# Shaping a nanobody against a Leptonema lipoprotein

A lone phenylalanine offers the only aromatic ring at a largely helical site on a putative lipoprotein from Leptonema. The sequence used here may be just one domain of that protein, and the binder is a nanobody.

Target: MARILVLAILTLLFTACHDPVEQKCLKICDKVVQCAASDQGAELQTRVRISCMDGCTIHQADILECYNENMECETLGKCMFNAIMSQY

Starting nanobody: QVQLVESGGGSVQAGGSLRLSCAASGNISSFFAMGWFRQGPGKEREGVASIHIKFKVTYYTDSVKGRFTISQDNAKNTIYLQMNSLKPEDTAMYFCAGGLVLTGPVFLPETYEYWGRGTQVTVSS

Co-folded model of the target and the binder:
Amino acid sequence: MARILVLAILTLLFTACHDPVEQKCLKICDKVVQCAASDQGAELQTRVRISCMDGCTIHQADILECYNENMECETLGKCMFNAIMSQY
Amino acid sequence: QVQLVESGGGSVQAGGSLRLSCAASGNISSFFAMGWFRQGPGKEREGVASIHIKFKVTYYTDSVKGRFTISQDNAKNTIYLQMNSLKPEDTAMYFCAGGLVLTGPVFLPETYEYWGRGTQVTVSS
Repeated sequence: MARILVLAILTLLFTACHDPVEQKCLKICDKVVQCAASDQGAELQTRVRISCMDGCTIHQADILECYNENMECETLGKCMFNAIMSQY
Repeated sequence: QVQLVESGGGSVQAGGSLRLSCAASGNISSFFAMGWFRQGPGKEREGVASIHIKFKVTYYTDSVKGRFTISQDNAKNTIYLQMNSLKPEDTAMYFCAGGLVLTGPVFLPETYEYWGRGTQVTVSS
């Protein structure tokens, strides 16, 4: 019983300890989907979110240099695109 | 189904200018990015310039910054590449590319689902 409880607690702690980068990117990418795909179906919105999360988790430091919650969609796009493309 | 058709290639002397066009047969409003790639003799295909259709943001590889300008005309479903101050090293087959969902870096060819057949640009010294 104690070993099972300890394993369950460790599993819950591991699952609950999300990467802070992921949490910030979820919020950023929610806004990206709102700006870029709000007029699109759920499948395309999901693909946009996945693409955004991939870029954001790699380039978060550069994105955070320009990002704020109140950005207009065009300014958000410049922030995201410049940060992601600067590596290539 | 979308088809991409390039035009405007040709031969010019170094220091000259060319304007490439890429016309889409379908509606490009669903594309997230379009761009230009090029492949010179004995080289790998490389990205040149990209435009994000939804955000209207542009990016350029370092070797063309200040010389090339990418633009779009949504009314004609077309993107352009204005190439100024051309150099012999710009000689290549130029390809237009487009993607419905941006996955990965904008200058990685695997990011793009649709490709044109290319237009040759030759710059003589």

Numbering runs sequentially along each chain, without an antibody scheme, so that target phenylalanine is F81. All structures and effects on binding are computed by a model rather than measured.

Each candidate changes the template, the best nanobody so far. The starting template has no reliably predicted placement on the target.

## The three binding loops

V57Y+Y59K, both in CDR2, underperforms in silico. It adds an aromatic ring at one position and trades another for a positive charge. Neither version docks convincingly, so contacts cannot explain the difference.

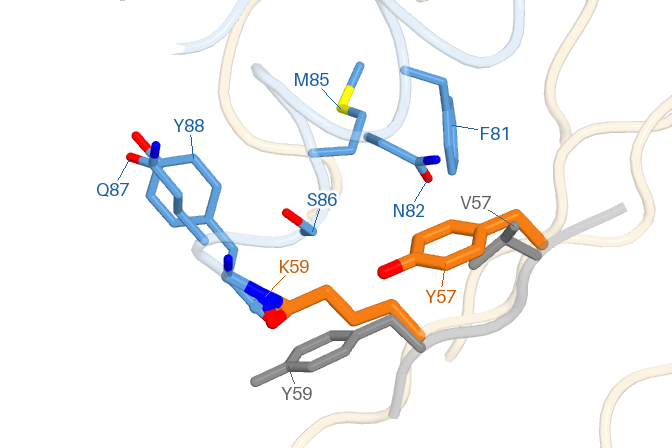
V57Y+Y59K near target F81, N82 and M85, with the old binder laid onto the new pose (old side chains gray, new orange, target blue). Throughout, dashed lines are the polar contacts of just the one model drawn; the discussion ignores those that don't recur across predictions.

F55M+L100V is predicted to bind worse. CDR2 swaps a rigid ring for a flexible chain and CDR3 gets a shorter side chain, while the placement stays uncertain.

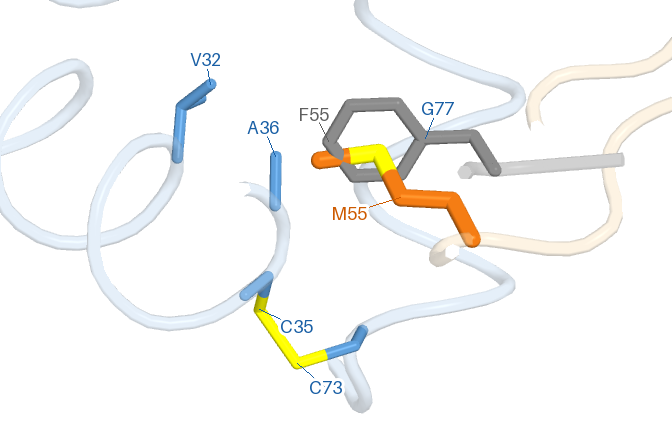
F55M with target V32, C35, A36 and G77.

F32V+L102V+F107M comes out behind in the prediction. It trims hydrophobic bulk from CDR1 and CDR3, again without a dependable pose to interpret.

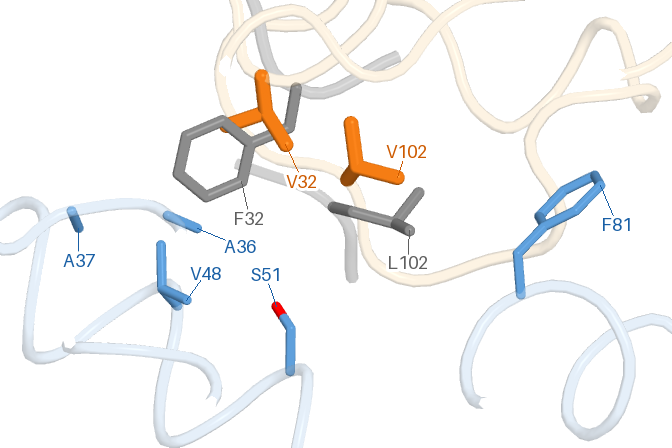
F32V and L102V with target A36, V48, S51 and F81.

F32T+F55L+V57I is expected to hurt. CDR1 and CDR2 each lose a ring, position 57 grows slightly, and the nanobody remains unsettled.

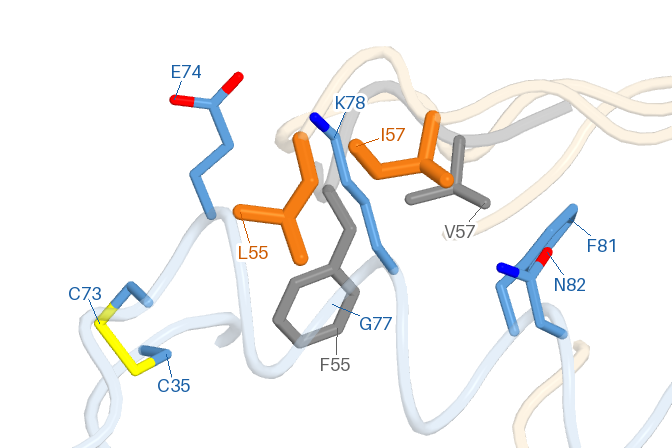
F55L and V57I with target C35, E74, G77 and K78.

F55P+L100R+F107M also underperforms in silico. Proline constrains the CDR2 backbone and arginine brings charge to CDR3, but no trustworthy interface emerges. The starting sequence remains the template.

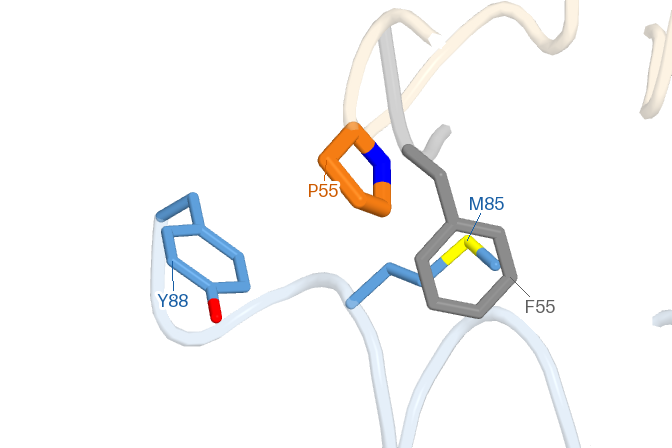
F55P near target M85 and Y88, with the old binder laid onto the new pose.

H52L, in CDR2, is predicted to bind far better and becomes the template. The nanobody now takes a well-defined position, with L52 against target F81. Leucine probably suits this greasy surface better than histidine, whose polar nitrogens need hydrogen-bond partners when buried.

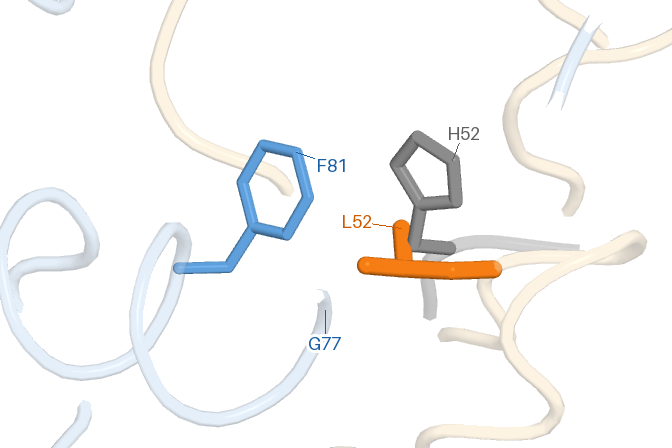
H52L with target G77 and F81.

## The helical face and its edges

F32W+L102V falls far behind in the prediction. In the template, binder F32 rests on target V32, A36, V48 and F81, while L102 meets target F81 and M85 and hydrogen-bonds through its backbone to target S51. The changes leave no reliable pose. Tryptophan may be too large, valine too short, or both.

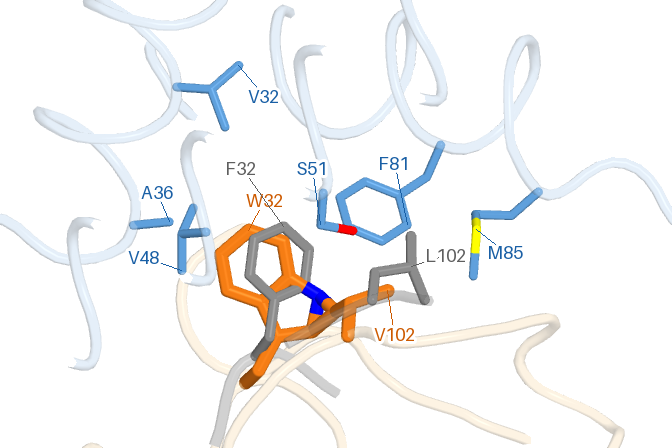
F32W and L102V with target V32, V48, S51 and F81.

V57T is expected to hurt. Threonine keeps valine's packing on target G77 and K78 and adds a hydrogen bond to the backbone of target E74. Binder Y59 and V106 gain hydrogen bonds too, while V101 loses target V48. These contacts do not readily explain the drop, and they show that extra hydrogen bonds need not improve a design.

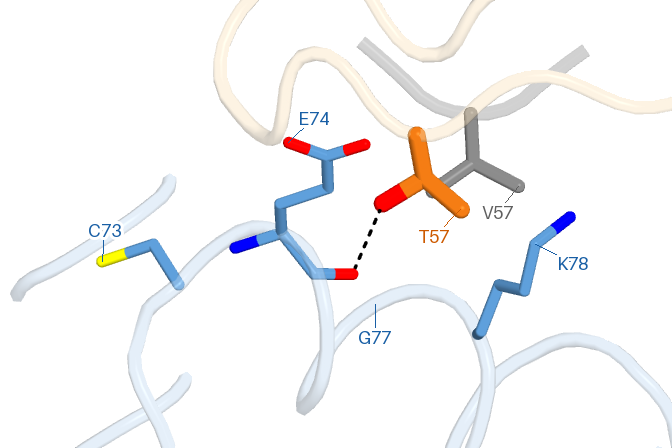
V57T with target E74, G77 and K78.

K54N+K56R+F107G is predicted to bind much worse, and its placement becomes uncertain. Binder K54 had lain against target A36 and formed a salt bridge with target D39, which neutral asparagine cannot do. K56 only grazed target E74, and F107 had no stable partner. The lost charge pair is a plausible cause, though glycine may also loosen CDR3.

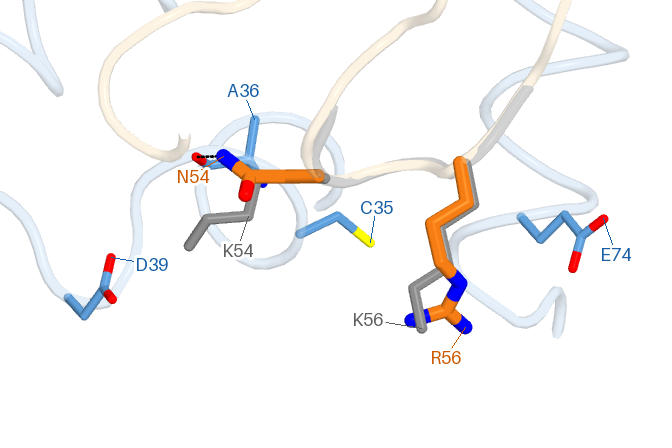
K54N and K56R with target A36, D39 and E74.

F55S+T103R underperforms badly in silico. The template's F55 ring nestles among target V32, C35, A36, C73, G77 and F81, whereas T103 merely brushes target S51. The defined pose disappears, likely because a small polar serine cannot fill that hydrophobic hollow, although the bulky arginine may contribute.

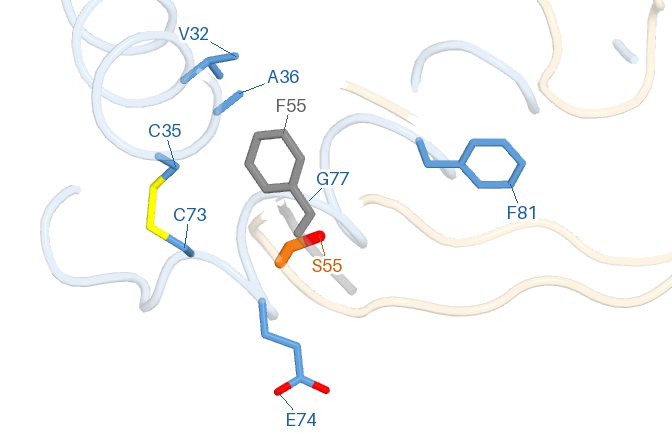
F55S with target V32, C35, C73, G77 and F81.

G99A+T103S, both in CDR3, outperforms the template in silico and replaces it. Position 99 still has no lasting target contact, and position 103 still skims target S51. Elsewhere, binder Y59 gains a hydrogen bond to target N82. The benefit may be indirect, perhaps through the shape of the loop.

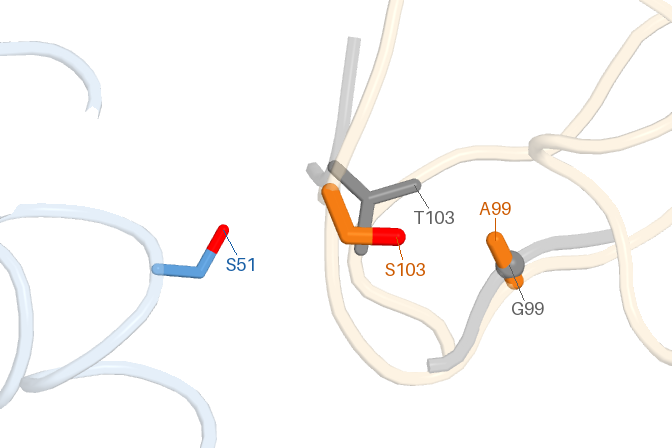
G99A and T103S with target S51.

S29R+V57T comes out far behind in the prediction. In CDR1, light contact with target A36 and Q40 shifts to D39 and Q40, without a salt bridge. T57 again bonds to the target E74 backbone, and binder F55 picks up target L76. Little here accounts for so large a loss.

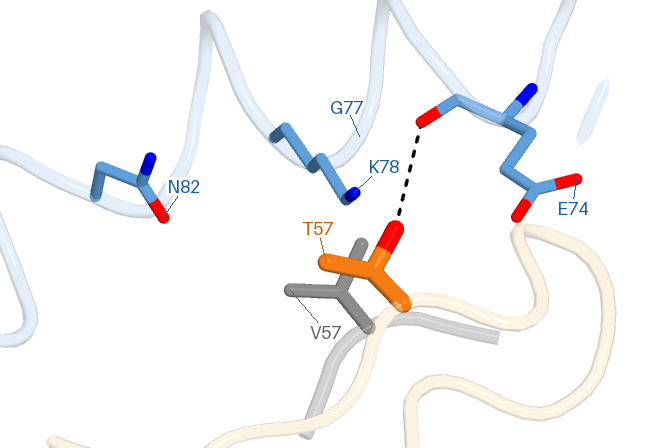
V57T with target E74, G77 and K78.

S30A leaves predicted binding about the same and is not kept. Serine and alanine both sit lightly against target Q40 and L44, suggesting that this CDR1 hydroxyl adds little in the current template.

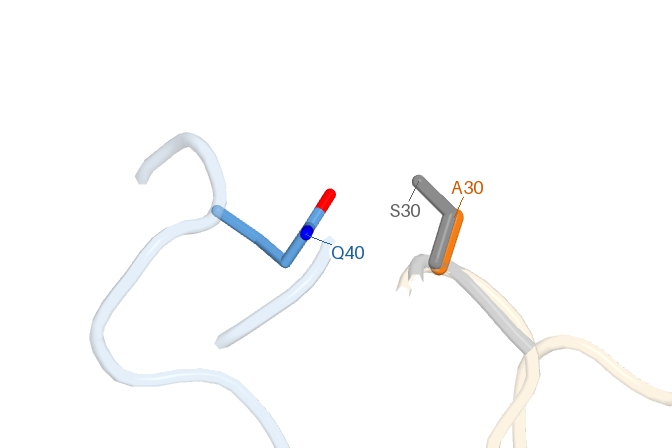
S30A with target Q40.

## CDR2, CDR3 and the target's C-terminal end

Y59R+V101I+P105N comes out level in the prediction, so the template stands. Arginine stays on target F81 but gives up tyrosine's packing on target M85 and its hydrogen bonds to target N82 and the F81 backbone. Isoleucine covers target R47 and V48 as valine did, while asparagine only grazes target M85 and Y88, where proline packed on Y88. New contacts from binder F55 to target L76 and binder V57 to target F81 may offset the losses.

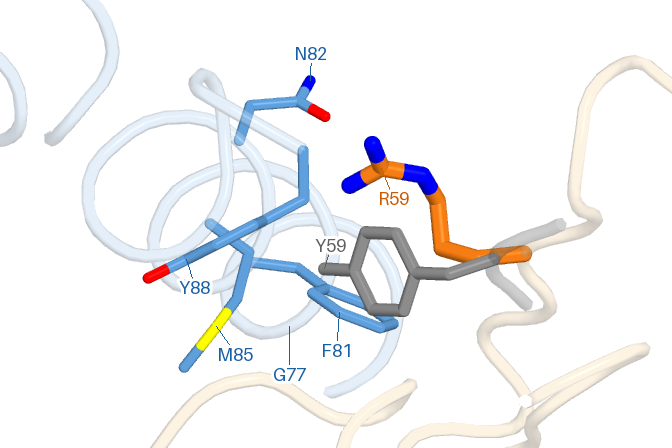
Y59R with target F81, N82 and M85.

V57T+F107D+E110S is predicted to bind far better and becomes the template. Where F107 had no stable partner, D107 lies against target M85 and S86 and hydrogen-bonds to both the side chain and backbone of S86. T57 packs on target E74, G77 and K78, and position 110 stays clear of the target.

The surrounding interface shifts as well. Binder L52 moves from target F81 to I84, and F55 gains target L76 and M80, while the Y59 bond to target N82 and the P105 contact with target Y88 disappear. Since V57T alone was unfavorable earlier, its presence here is no proof that it helps.

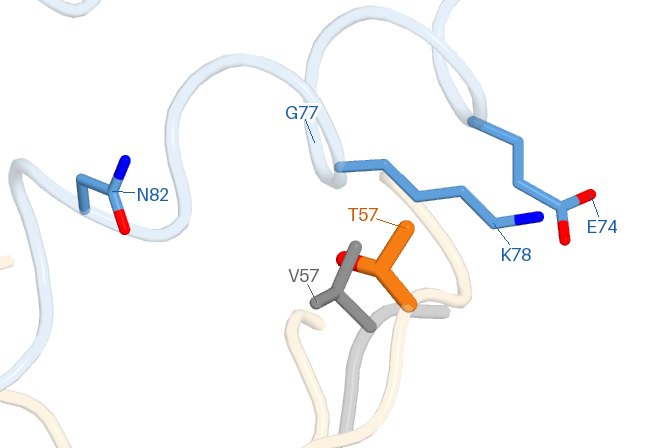
V57T with target E74, G77 and K78.

D107F, which undoes just one of those changes, underperforms by a wide margin in silico. The ring touches target M85 but loses the hydrogen bonds to S86. Binder F32, L52 and F55 return to target F81, while L52 loses target I84, F55 loses M80 and T57 loses E74. This isolates aspartate as important in this template, probably because its carboxylate accepts hydrogen bonds from the target loop and holds the new arrangement.

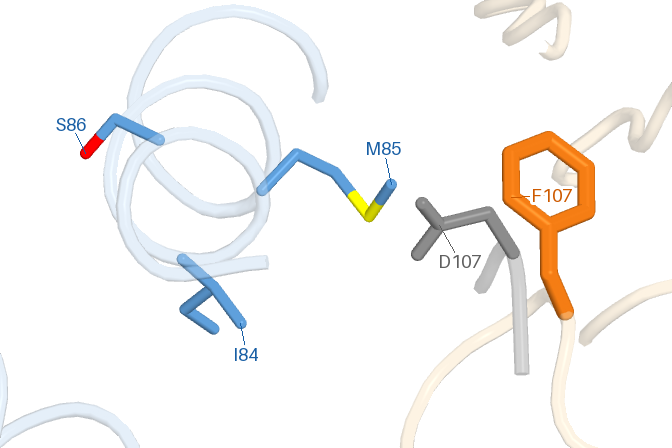
D107F with target I84, M85 and S86.

K56A+T57N+L102H is expected to hurt greatly. Binder K56 had only skimmed target E74, but T57 lay along target E74, G77 and K78, and L102 against target I84. With more polar side chains at both packing positions, no convincing pose remains. The individual effects cannot be separated.

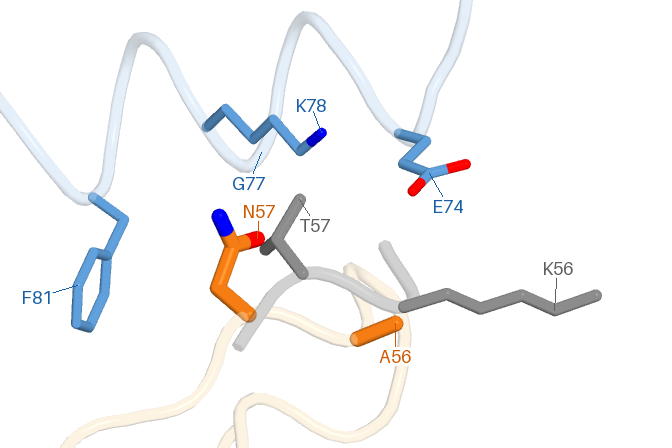
K56A and T57N with target E74, G77, K78 and F81.

F55I+Y59Q is predicted to bind much worse. Binder F55 had filled the hollow now extending to target L76 and M80, while Y59 covered target F81, I84 and M85 and bonded to the target G77 backbone. Without these CDR2 rings the placement is unreliable. Isoleucine is hydrophobic too, so shape and reach may matter as much as greasiness.

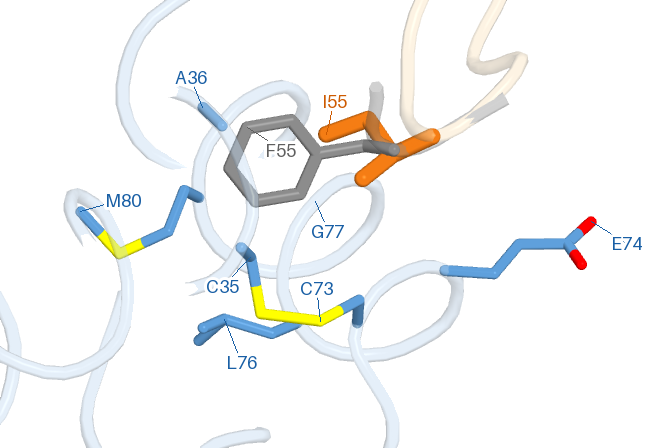
F55I with target C35, A36, L76, G77 and M80.

S30P+L100N+V106A comes out behind in the prediction. Proline packs on target Q40 but loses the hydrogen bond that serine makes in this template. Position 100 remains in light contact with target L44, R47 and V48. A106 meets target F81, giving up valine's packing and backbone hydrogen bond with target I84. Binder L52, Y59 and L102 also leave I84, which suggests that the cluster around it is worth preserving.

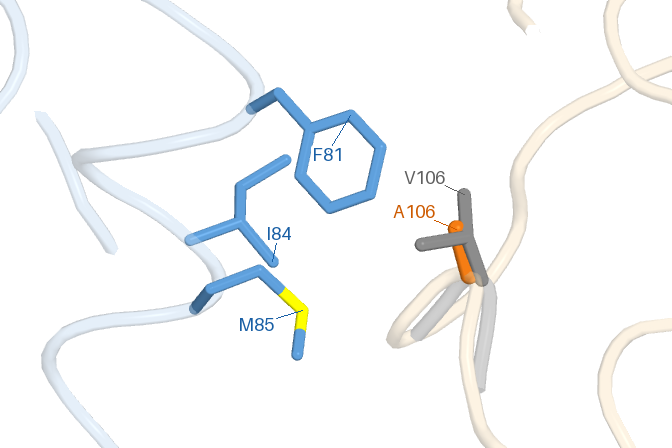
V106A with target F81, I84 and M85.

## The assembled interface

The best design carries H52L+V57T+G99A+T103S+F107D+E110S. It far outperforms the starting nanobody in silico and has a confidently predicted interface.

Final nanobody: QVQLVESGGGSVQAGGSLRLSCAASGNISSFFAMGWFRQGPGKEREGVASILIKFKTTYYTDSVKGRFTISQDNAKNTIYLQMNSLKPEDTAMYFCAGALVLSGPVDLPSTYEYWGRGTQVTVSS

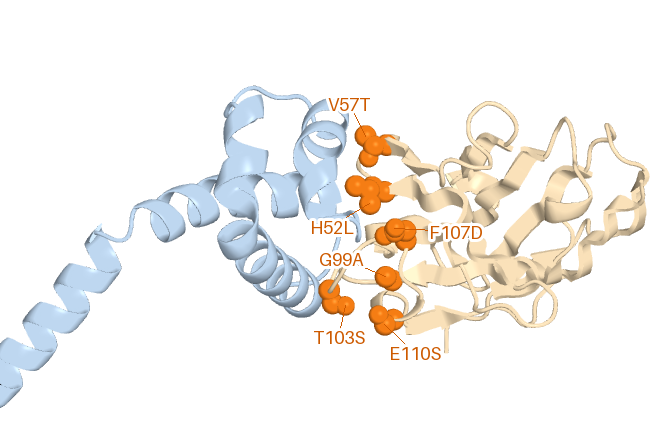
The final complex, with the target pale blue, the binder pale orange and side chains that differ from the start as orange spheres.

The predictions favor a hydrophobic center with well-placed polar partners around it. The clearest preferences, each tested by a single change, are leucine over histidine at binder position 52 and aspartate over phenylalanine at 107, facing target S86.

Less directly, they favor phenylalanine at binder position 55 for the hollow between the target's helices, and at 32 beside target V32, A36 and V48. Binder L52, Y59, L102 and V106 supply nonpolar surface around target I84, although a candidate with R59 held level in an earlier template. At the edges, binder K54 pairs with target D39 and binder E113 with target R47, though neither charge is tested alone.

The predictions argue against replacing the rings at binder positions 32 and 55, shrinking or adding polarity to the side chains around target I84, or removing the charge opposite target D39, with the caution that these lessons come from combined changes. They also discourage treating every added hydrogen bond as a gain: what this target appears to want is polar contacts that fit with the hydrophobic packing.